Nanobody mutants against a Chitinophagaceae spore coat protein U domain-containing protein

The target is a spore coat protein U domain-containing protein from Chitinophagaceae, or possibly one domain of it: MKKVLLAAFALIATYGIADANVMTVQNLTACTYTLSTSTGQILTAPPGLSTFTSTGSLHFVATKVVYNFGVFPETTLGVGLGSPYANTMGQTTPPCLVGTTYYTGSWSQASPTANATLVIF

The starting nanobody, numbered sequentially like the target: QLQLVESGGGLVQAGGSMRLSCAASGSISGYAMGWHRQAPGKQRELVAAIDGDSTLYDDSVKGRFTISRDNTKNTVYLQMNSLKVEDTAVYYCARGDPEVFLLFDYWGQGTQVTVSS

The predicted pose of the binder on its target:
């Protein structure tokens, strides 16, 4: 359950990142989500395609995908490099979902500095 | 539910120092902790993180800011030295997600830091 953090710290520090990366988000659901990213950015992903550029000295390598951000209980999942797939099964169902009780996130990224793609479905 | 409360913010002149504190209502032992900031008109971004003895800093604050923790007091600190006007922001404390690197589950309400020239 709780095991990846120290190695990931070392990995980020080792790469010495200079340029921003882009996260492309394809939100295939009718919900709008808040993305709480590995860069510390808090972004909004409405239905459809969105693109975001990383800020600061870190890259997008992971994100939380959150419905009702800041309103407890939230519905949330986390995906990223090393954990590329997650869903919200068993959590409160967002009322904007059609035909399902949970949403799924799929993260694709070739390396820690590459551009990333997130699909929400 | 874990609550995080930041304190120690305020007005400071450029070149000055300030120490922020973050008190947690529950244990922070075994979790990464982070400080983030949001400047006016900007997106929130990670400033510093600590996990065990390992620390990570945004390049803009390296050598000026120091993150530390006291697990027995469930408290995280940010020592900010050589402050610049561009450090003006609301500073947020956060506790790390145990499952996914550099993601944070719980956030404080923030404390304002204003650096005057």

Every structure and every effect on binding described here is computed, and none is measured.

Mutant 1. With aspartate in place of the binder's Glu99 and threonine in place of Asp105, the mutant comes out behind in the prediction. Each comparison is with the parent, the best design so far, which here is the starting nanobody. Its Asp105 forms a salt bridge with target Lys64, while Glu99 only grazes target Ser83. The mutant has no reliable bound structure. Losing the charge opposite Lys64 is a plausible cause, though the two mutations are not separated.

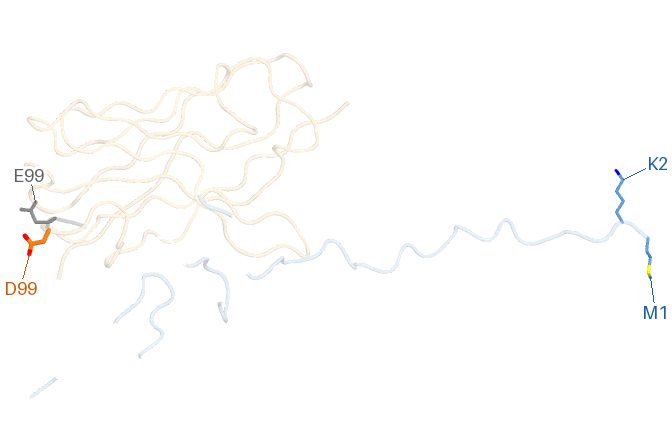
Aspartate in place of binder Glu99, with the old side chain in gray, the new one in orange, and target Met1 and Lys2 in blue. Only one of the repeated predictions is pictured each time, with dashes for its possible hydrogen bonds; the text follows the consensus of the predictions, so the two can differ.

Mutant 2. Isoleucine in place of Ser54, in the binder's CDR2, makes binding less likely, by the model. The serine just brushes target Leu6, and the mutant cannot be placed with confidence. A larger hydrophobic group might seem to suit a neighboring leucine, so this faint contact does not explain the result.

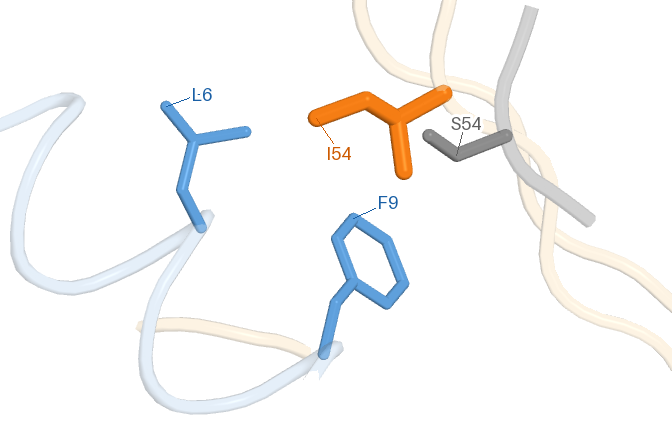
Isoleucine in place of binder Ser54, with target Leu6 and Phe9.

Mutant 3. A nanobody with isoleucine in place of Asp97 and phenylalanine in place of Pro98 is expected to be a much weaker binder. In the parent's CDR3, Asp97 lies against target Lys64 and pairs with its charge, while Pro98 hardly reaches target Met1. No dependable complex emerges for the mutant. The cost could come from the lost charge, the loss of proline's restraint on the loop, or the added bulk.

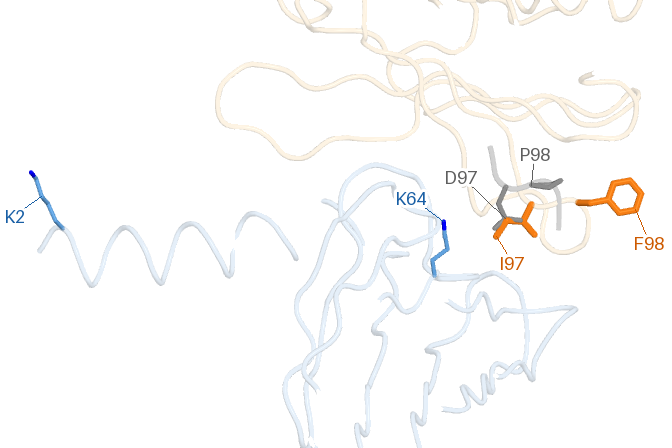
Isoleucine and phenylalanine in place of binder Asp97 and Pro98, with target Lys2 and Lys64.

Mutant 4. Lysine in place of the binder's Glu99 leaves the prediction about level, and the parent stays. Lysine skims target Ser83 just as glutamate does, and elsewhere binder Gln1 loses contact with target Phe72. Tolerance of a charge reversal suggests that this CDR3 side chain has no important electrostatic partner.

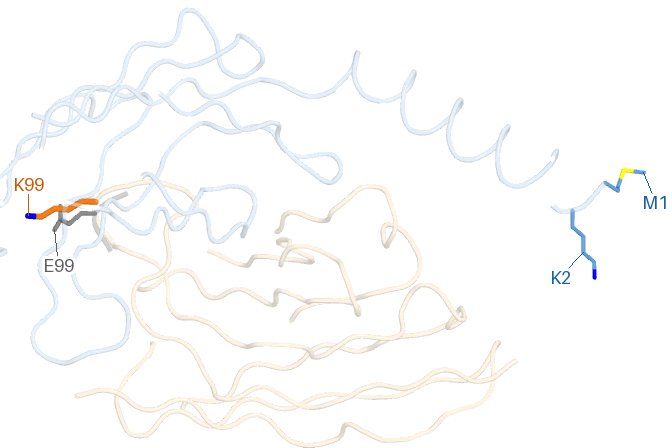
Lysine in place of binder Glu99, with target Met1 and Lys2.

Mutant 5. Methionine in place of Asp51, in the binder's CDR2, comes out behind in the prediction. The aspartate rests against target Leu5 and Phe9, while the mutant's position on the target is uncertain. Those nonpolar neighbors would seem to suit methionine, so the contacts offer no clear reason.

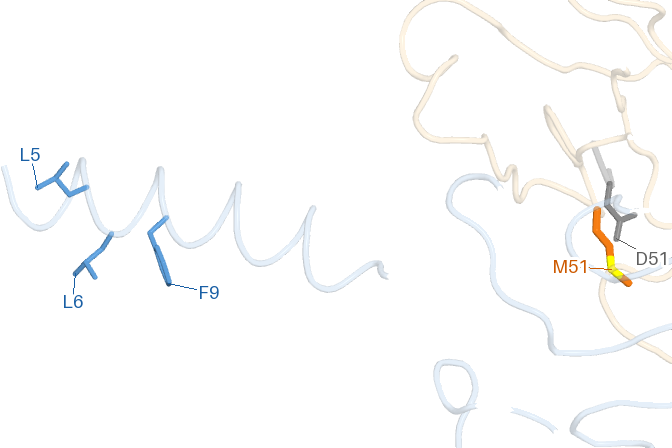
Methionine in place of binder Asp51, with target Leu5, Leu6 and Phe9.

Mutant 6. With alanine in place of Val100 and aspartate in place of Leu102, the nanobody is less likely to bind, by the model. In the parent's CDR3, Val100 lightly touches target Ala62 and Gly78, and Leu102 sits against target Ser38. The mutant finds no convincing placement. Both mutations remove nonpolar surface and the aspartate may bury a charge, so either could be responsible.

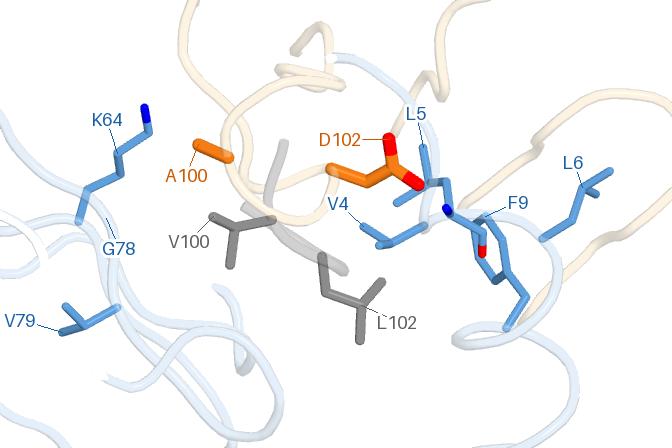
Alanine and aspartate in place of binder Val100 and Leu102, overlaid on the parent's pose, with target residues including Leu5, Phe9, Lys64 and Gly78.

Mutant 7. Asparagine in place of the binder's Ala32, together with tyrosine in place of Phe101, comes out ahead in the prediction and gives the new parent. In CDR1, Ala32 grazes target Leu5, whereas asparagine makes no lasting contact. In CDR3, Phe101 lies among target Leu5, Ala8, Phe9 and Ile12, but tyrosine rests on target Val61 instead. The salt bridge from binder Asp97 to target Lys64 disappears, so it seems dispensable here. The hydroxyl may make the ring better suited to a partly exposed spot than to the target's hydrophobic N-terminal stretch, but neither mutation can take the credit alone.

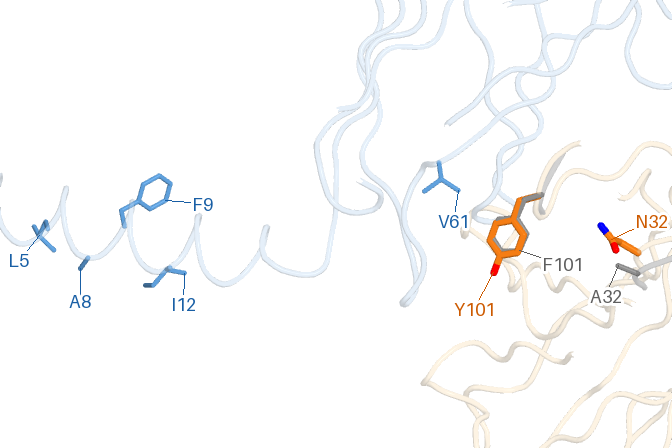
Asparagine and tyrosine in place of binder Ala32 and Phe101, with target Leu5, Ala8, Phe9, Ile12 and Val61.

Mutant 8. On this parent, lysine in place of Glu99 is about as likely to bind, by the model, and is not carried forward. Glutamate has no steady partner, while the lysine's backbone hydrogen-bonds to target Ser83. Binder Arg44 gains a hydrogen bond to the backbone of target Gly40 as binder His36 loses touch with that glycine, and binder Leu103 trades target Thr37 for Gly78. These exchanges appear to cancel.

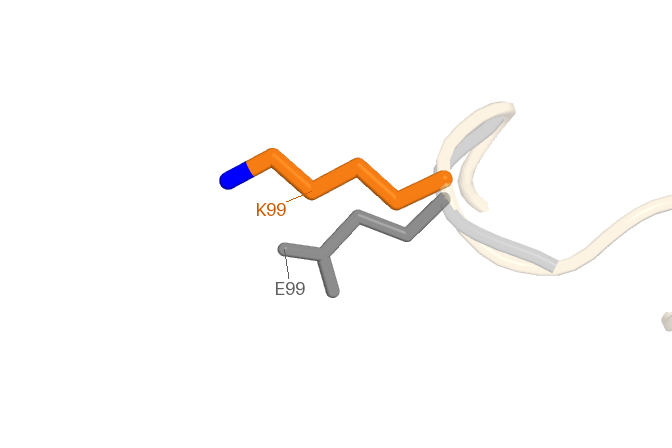
Lysine in place of binder Glu99, with the parent overlaid on the new pose and no target residue near enough to draw.

Mutant 9. Leucine in place of the nanobody's Tyr101 is expected to give a weaker binder. Tyrosine leans on target Val61, whereas leucine keeps no consistent contact with the target. Hydrophobicity alone seems insufficient, and the reach or flat face of the ring may be what matters.

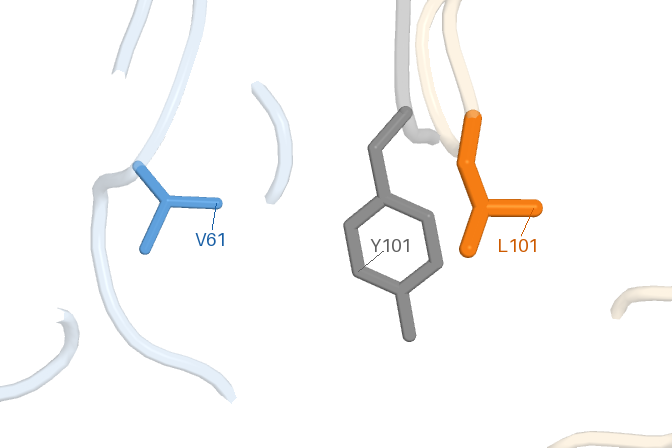
Leucine in place of binder Tyr101, with target Val61.

Mutant 10. Asparagine in place of the binder's Leu102 falls far behind in the prediction. Leucine fits against target Ser38, and without it the model settles on no trustworthy complex. Asparagine is similar in size but polar, which suggests a need for nonpolar packing here and agrees with the aspartate in mutant 6.

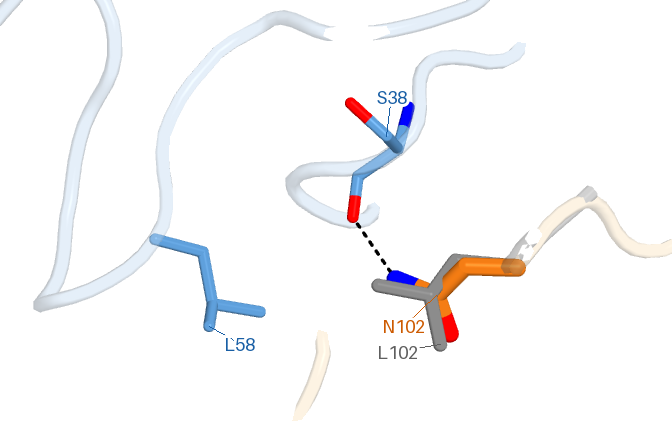
Asparagine in place of binder Leu102, with target Ser38 and Leu58.

Mutant 11. With proline in place of Tyr101, the nanobody is far less likely to bind, by the model. The ring that meets target Val61 is gone, and the bound arrangement becomes uncertain. Proline also restricts the backbone and removes its amide hydrogen, which may distort CDR3 and explain why it fares worse than leucine.

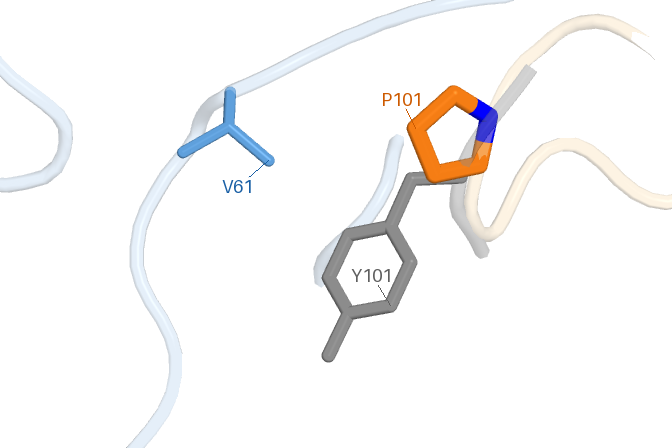
Proline in place of binder Tyr101, overlaid on the parent's pose, with target Val61.

Mutant 12. Tyrosine in place of Leu56, in the nanobody's CDR2, is expected to make a much weaker binder. The parent's leucine makes a hydrophobic contact with target Leu58, and the mutant has no reliable placement. A long aromatic side chain with a polar tip may not fit against this target loop.

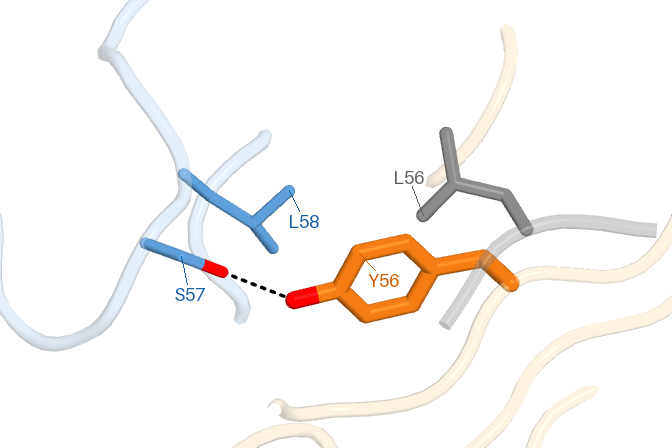
Tyrosine in place of binder Leu56, with target Ser57 and Leu58.

Mutant 13. Isoleucine in place of the binder's Gly96 and glutamate in place of Val100 put the mutant far behind in the prediction. Gly96 has no persistent target contact, Val100 only brushes target Ala62, and the mutant's contacts cannot be assigned. Bulk at the glycine could reshape CDR3, or a charge could be unwelcome beside the alanine.

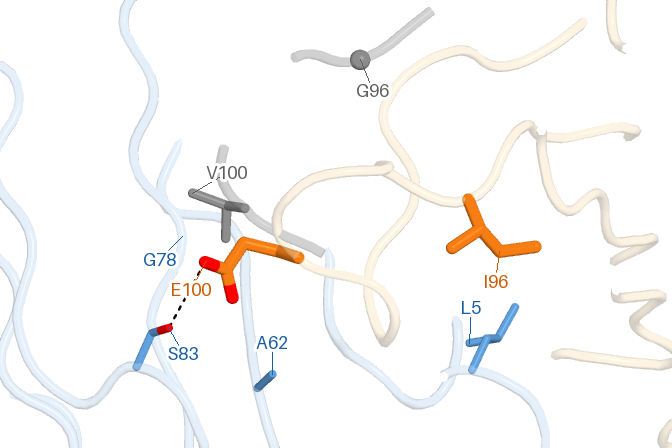
Isoleucine and glutamate in place of binder Gly96 and Val100, with target Leu5, Ala62, Gly78 and Ser83.

Mutant 14. Tryptophan in place of the binder's Leu103 makes binding far less likely, by the model. This CDR3 leucine nestles among target Thr37, Ser38, Ala62, Thr63 and Lys64, mostly strand residues. The mutant yields no credible complex, probably because the indole is too large for a space that leucine already fills.

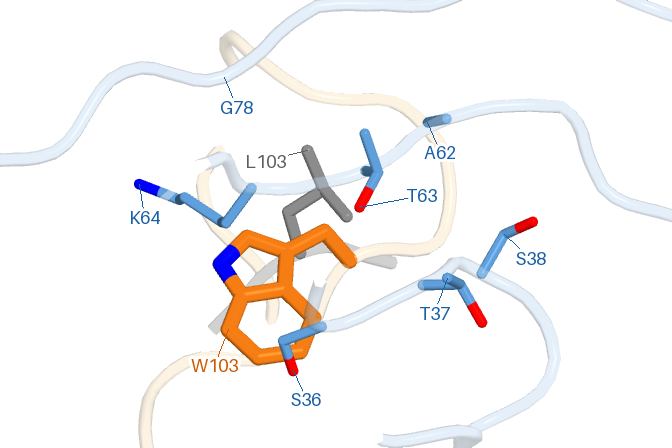
Tryptophan in place of binder Leu103, with target residues including Thr37, Ser38, Ala62, Thr63 and Lys64.

Mutant 15. With isoleucine in place of Leu56 and aspartate in place of Phe104, the nanobody is expected to be a far weaker binder. Leu56 contacts target Leu58, and Phe104, in CDR3, just reaches target Ser36 and Lys64. The mutant cannot be positioned reliably. Exchanging a ring for a charge is the more drastic change, but this pair alone does not assign the loss.

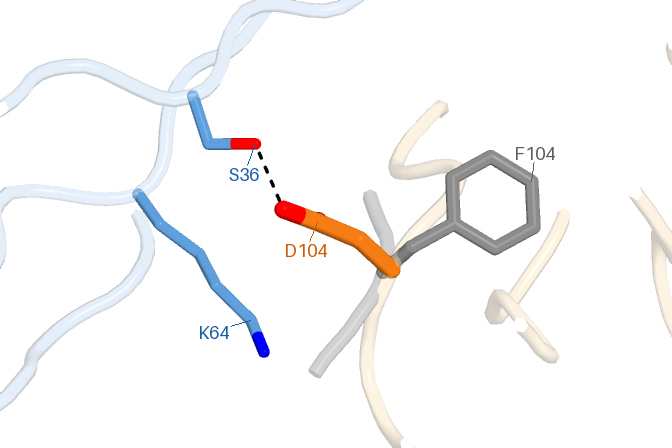
Aspartate in place of binder Phe104, with target Ser36 and Lys64.

Mutant 16. The mutant with methionine in place of the binder's Tyr101 and alanine in place of Phe104 comes out far behind in the prediction. It gives up both the ring on target Val61 and the ring near target Ser36 and Lys64, and its binding geometry is unresolved. Either loss could contribute.

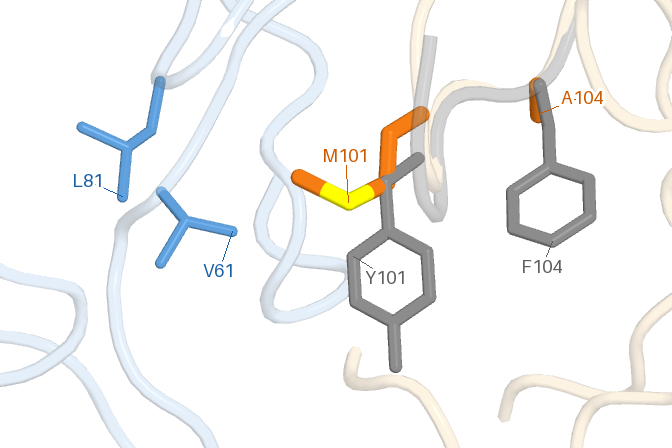
Methionine and alanine in place of binder Tyr101 and Phe104, overlaid on the parent's pose, with target Val61 and Leu81.

Mutant 17. Serine in place of Phe104 leaves the nanobody far less likely to bind, by the model. No well-defined complex results, and phenylalanine's slight contacts with target Ser36 and Lys64 hardly account for so large an effect. The ring may instead support the shape of CDR3, which would also fit the aspartate and alanine in mutants 15 and 16.

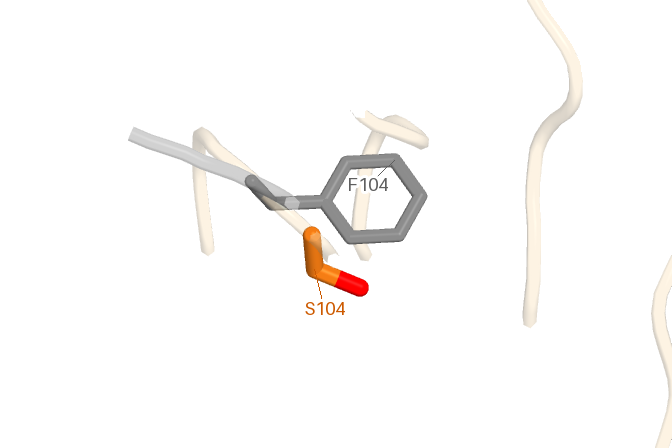
Serine in place of binder Phe104, with no target residue near enough to draw.

Mutant 18. With isoleucine in place of both Leu56 and Val100, the nanobody is expected to be a stronger binder, and it becomes the parent. Ile56 keeps the contact with target Leu58. Where Val100 only skims target Ala62, Ile100 settles against target Gly78 and Ser83. Its extra carbon may improve the packing, although neither mutation is tested alone. Since isoleucine is acceptable at 56 here, the loss in mutant 15 more likely stems from position 104.

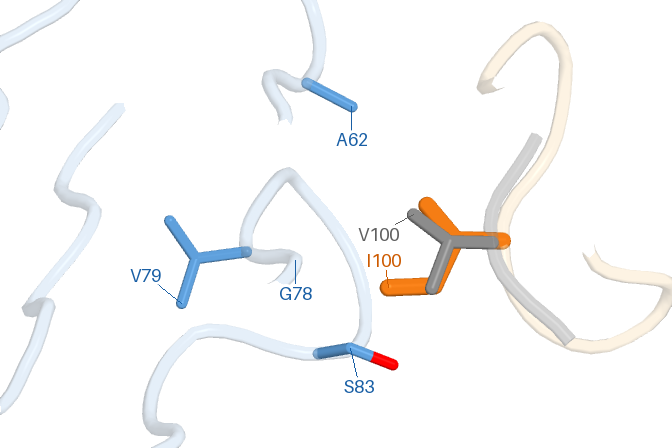
Isoleucine in place of binder Val100, with target Ala62, Gly78, Val79 and Ser83.

Mutant 19. Tryptophan in place of the binder's Phe104 comes out ahead in the prediction and is kept. Phenylalanine only grazes target Ser36 and Lys64, whereas tryptophan lies against target Ser38 and hydrogen-bonds to its backbone. The nanobody also shifts: its Gln43 meets target Thr55, its Leu46 presses on target Thr39, and its Arg44 hydrogen-bonds to the backbone of target Gly40, which binder His36 no longer touches. The indole plausibly helps by keeping aromatic bulk while adding a hydrogen-bond donor, and the shift may contribute too.

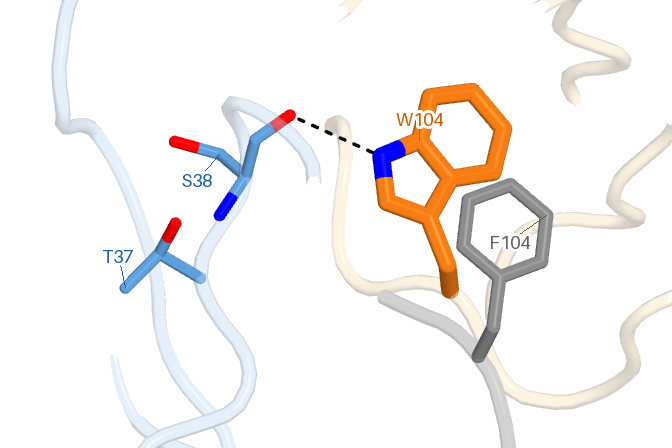
Tryptophan in place of binder Phe104, with target Thr37 and Ser38.

The best design overall is mutant 19, which has a confidently modelled interface and comes out far ahead of the start in the prediction. Its sequence is: QLQLVESGGGLVQAGGSMRLSCAASGSISGYNMGWHRQAPGKQRELVAAIDGDSTIYDDSVKGRFTISRDNTKNTVYLQMNSLKVEDTAVYYCARGDPEIYLLWDYWGQGTQVTVSS

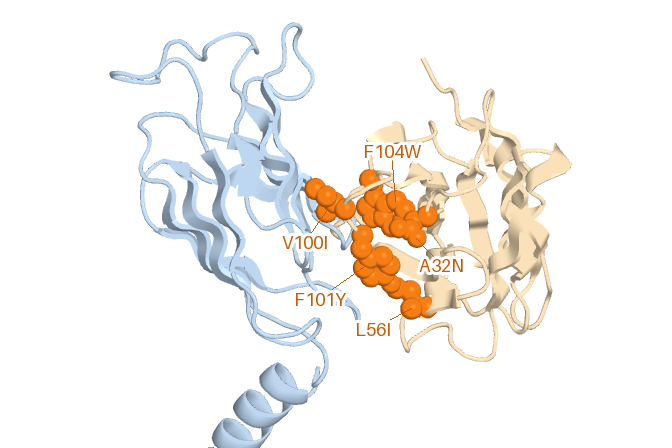
The final complex, with the target in pale blue, the binder in pale orange and the side chains that differ from the start as orange spheres.

This design differs from the start by carrying Asn32, Ile56, Ile100, Tyr101 and Trp104. Above all, the predictions favor a hydrophobic stretch of CDR3 with side chains sized to their sites. Binder Ile100 covers target Gly78, Val79 and Ser83, Leu102 rests on target Ser38 and Val61, and Leu103 fits against target Ala62, Thr63, Lys64 and Gly78. Binder position 104 favors a large aromatic, best of all tryptophan with its hydrogen bond to target Ser38, and an acid at 105 supplies the salt bridge to target Lys64. Tyrosine is preferred to leucine or proline at 101, although it is not among the final interface contacts.

Outside CDR3, the predictions favor a branched aliphatic residue at binder position 56 against target Leu58. The modelled interface also rests on hydrogen bonds from binder Gln43, Arg44 and Leu46 to target Gln41, Gly40 and Thr39 respectively, and from binder Asp58 and Asp59 to target Ser57. Binder Trp107 lies on target Gly40, and binder Asp59 sits near the like charge of target Asp19. Apart from 56, these positions are untested.

Binder position 99 accepts either charge with little predicted effect. The changes to avoid in the binder, by the model, are polar residues at 102, small or charged ones at 104, proline at 101, and large aromatic rings at 56 or 103.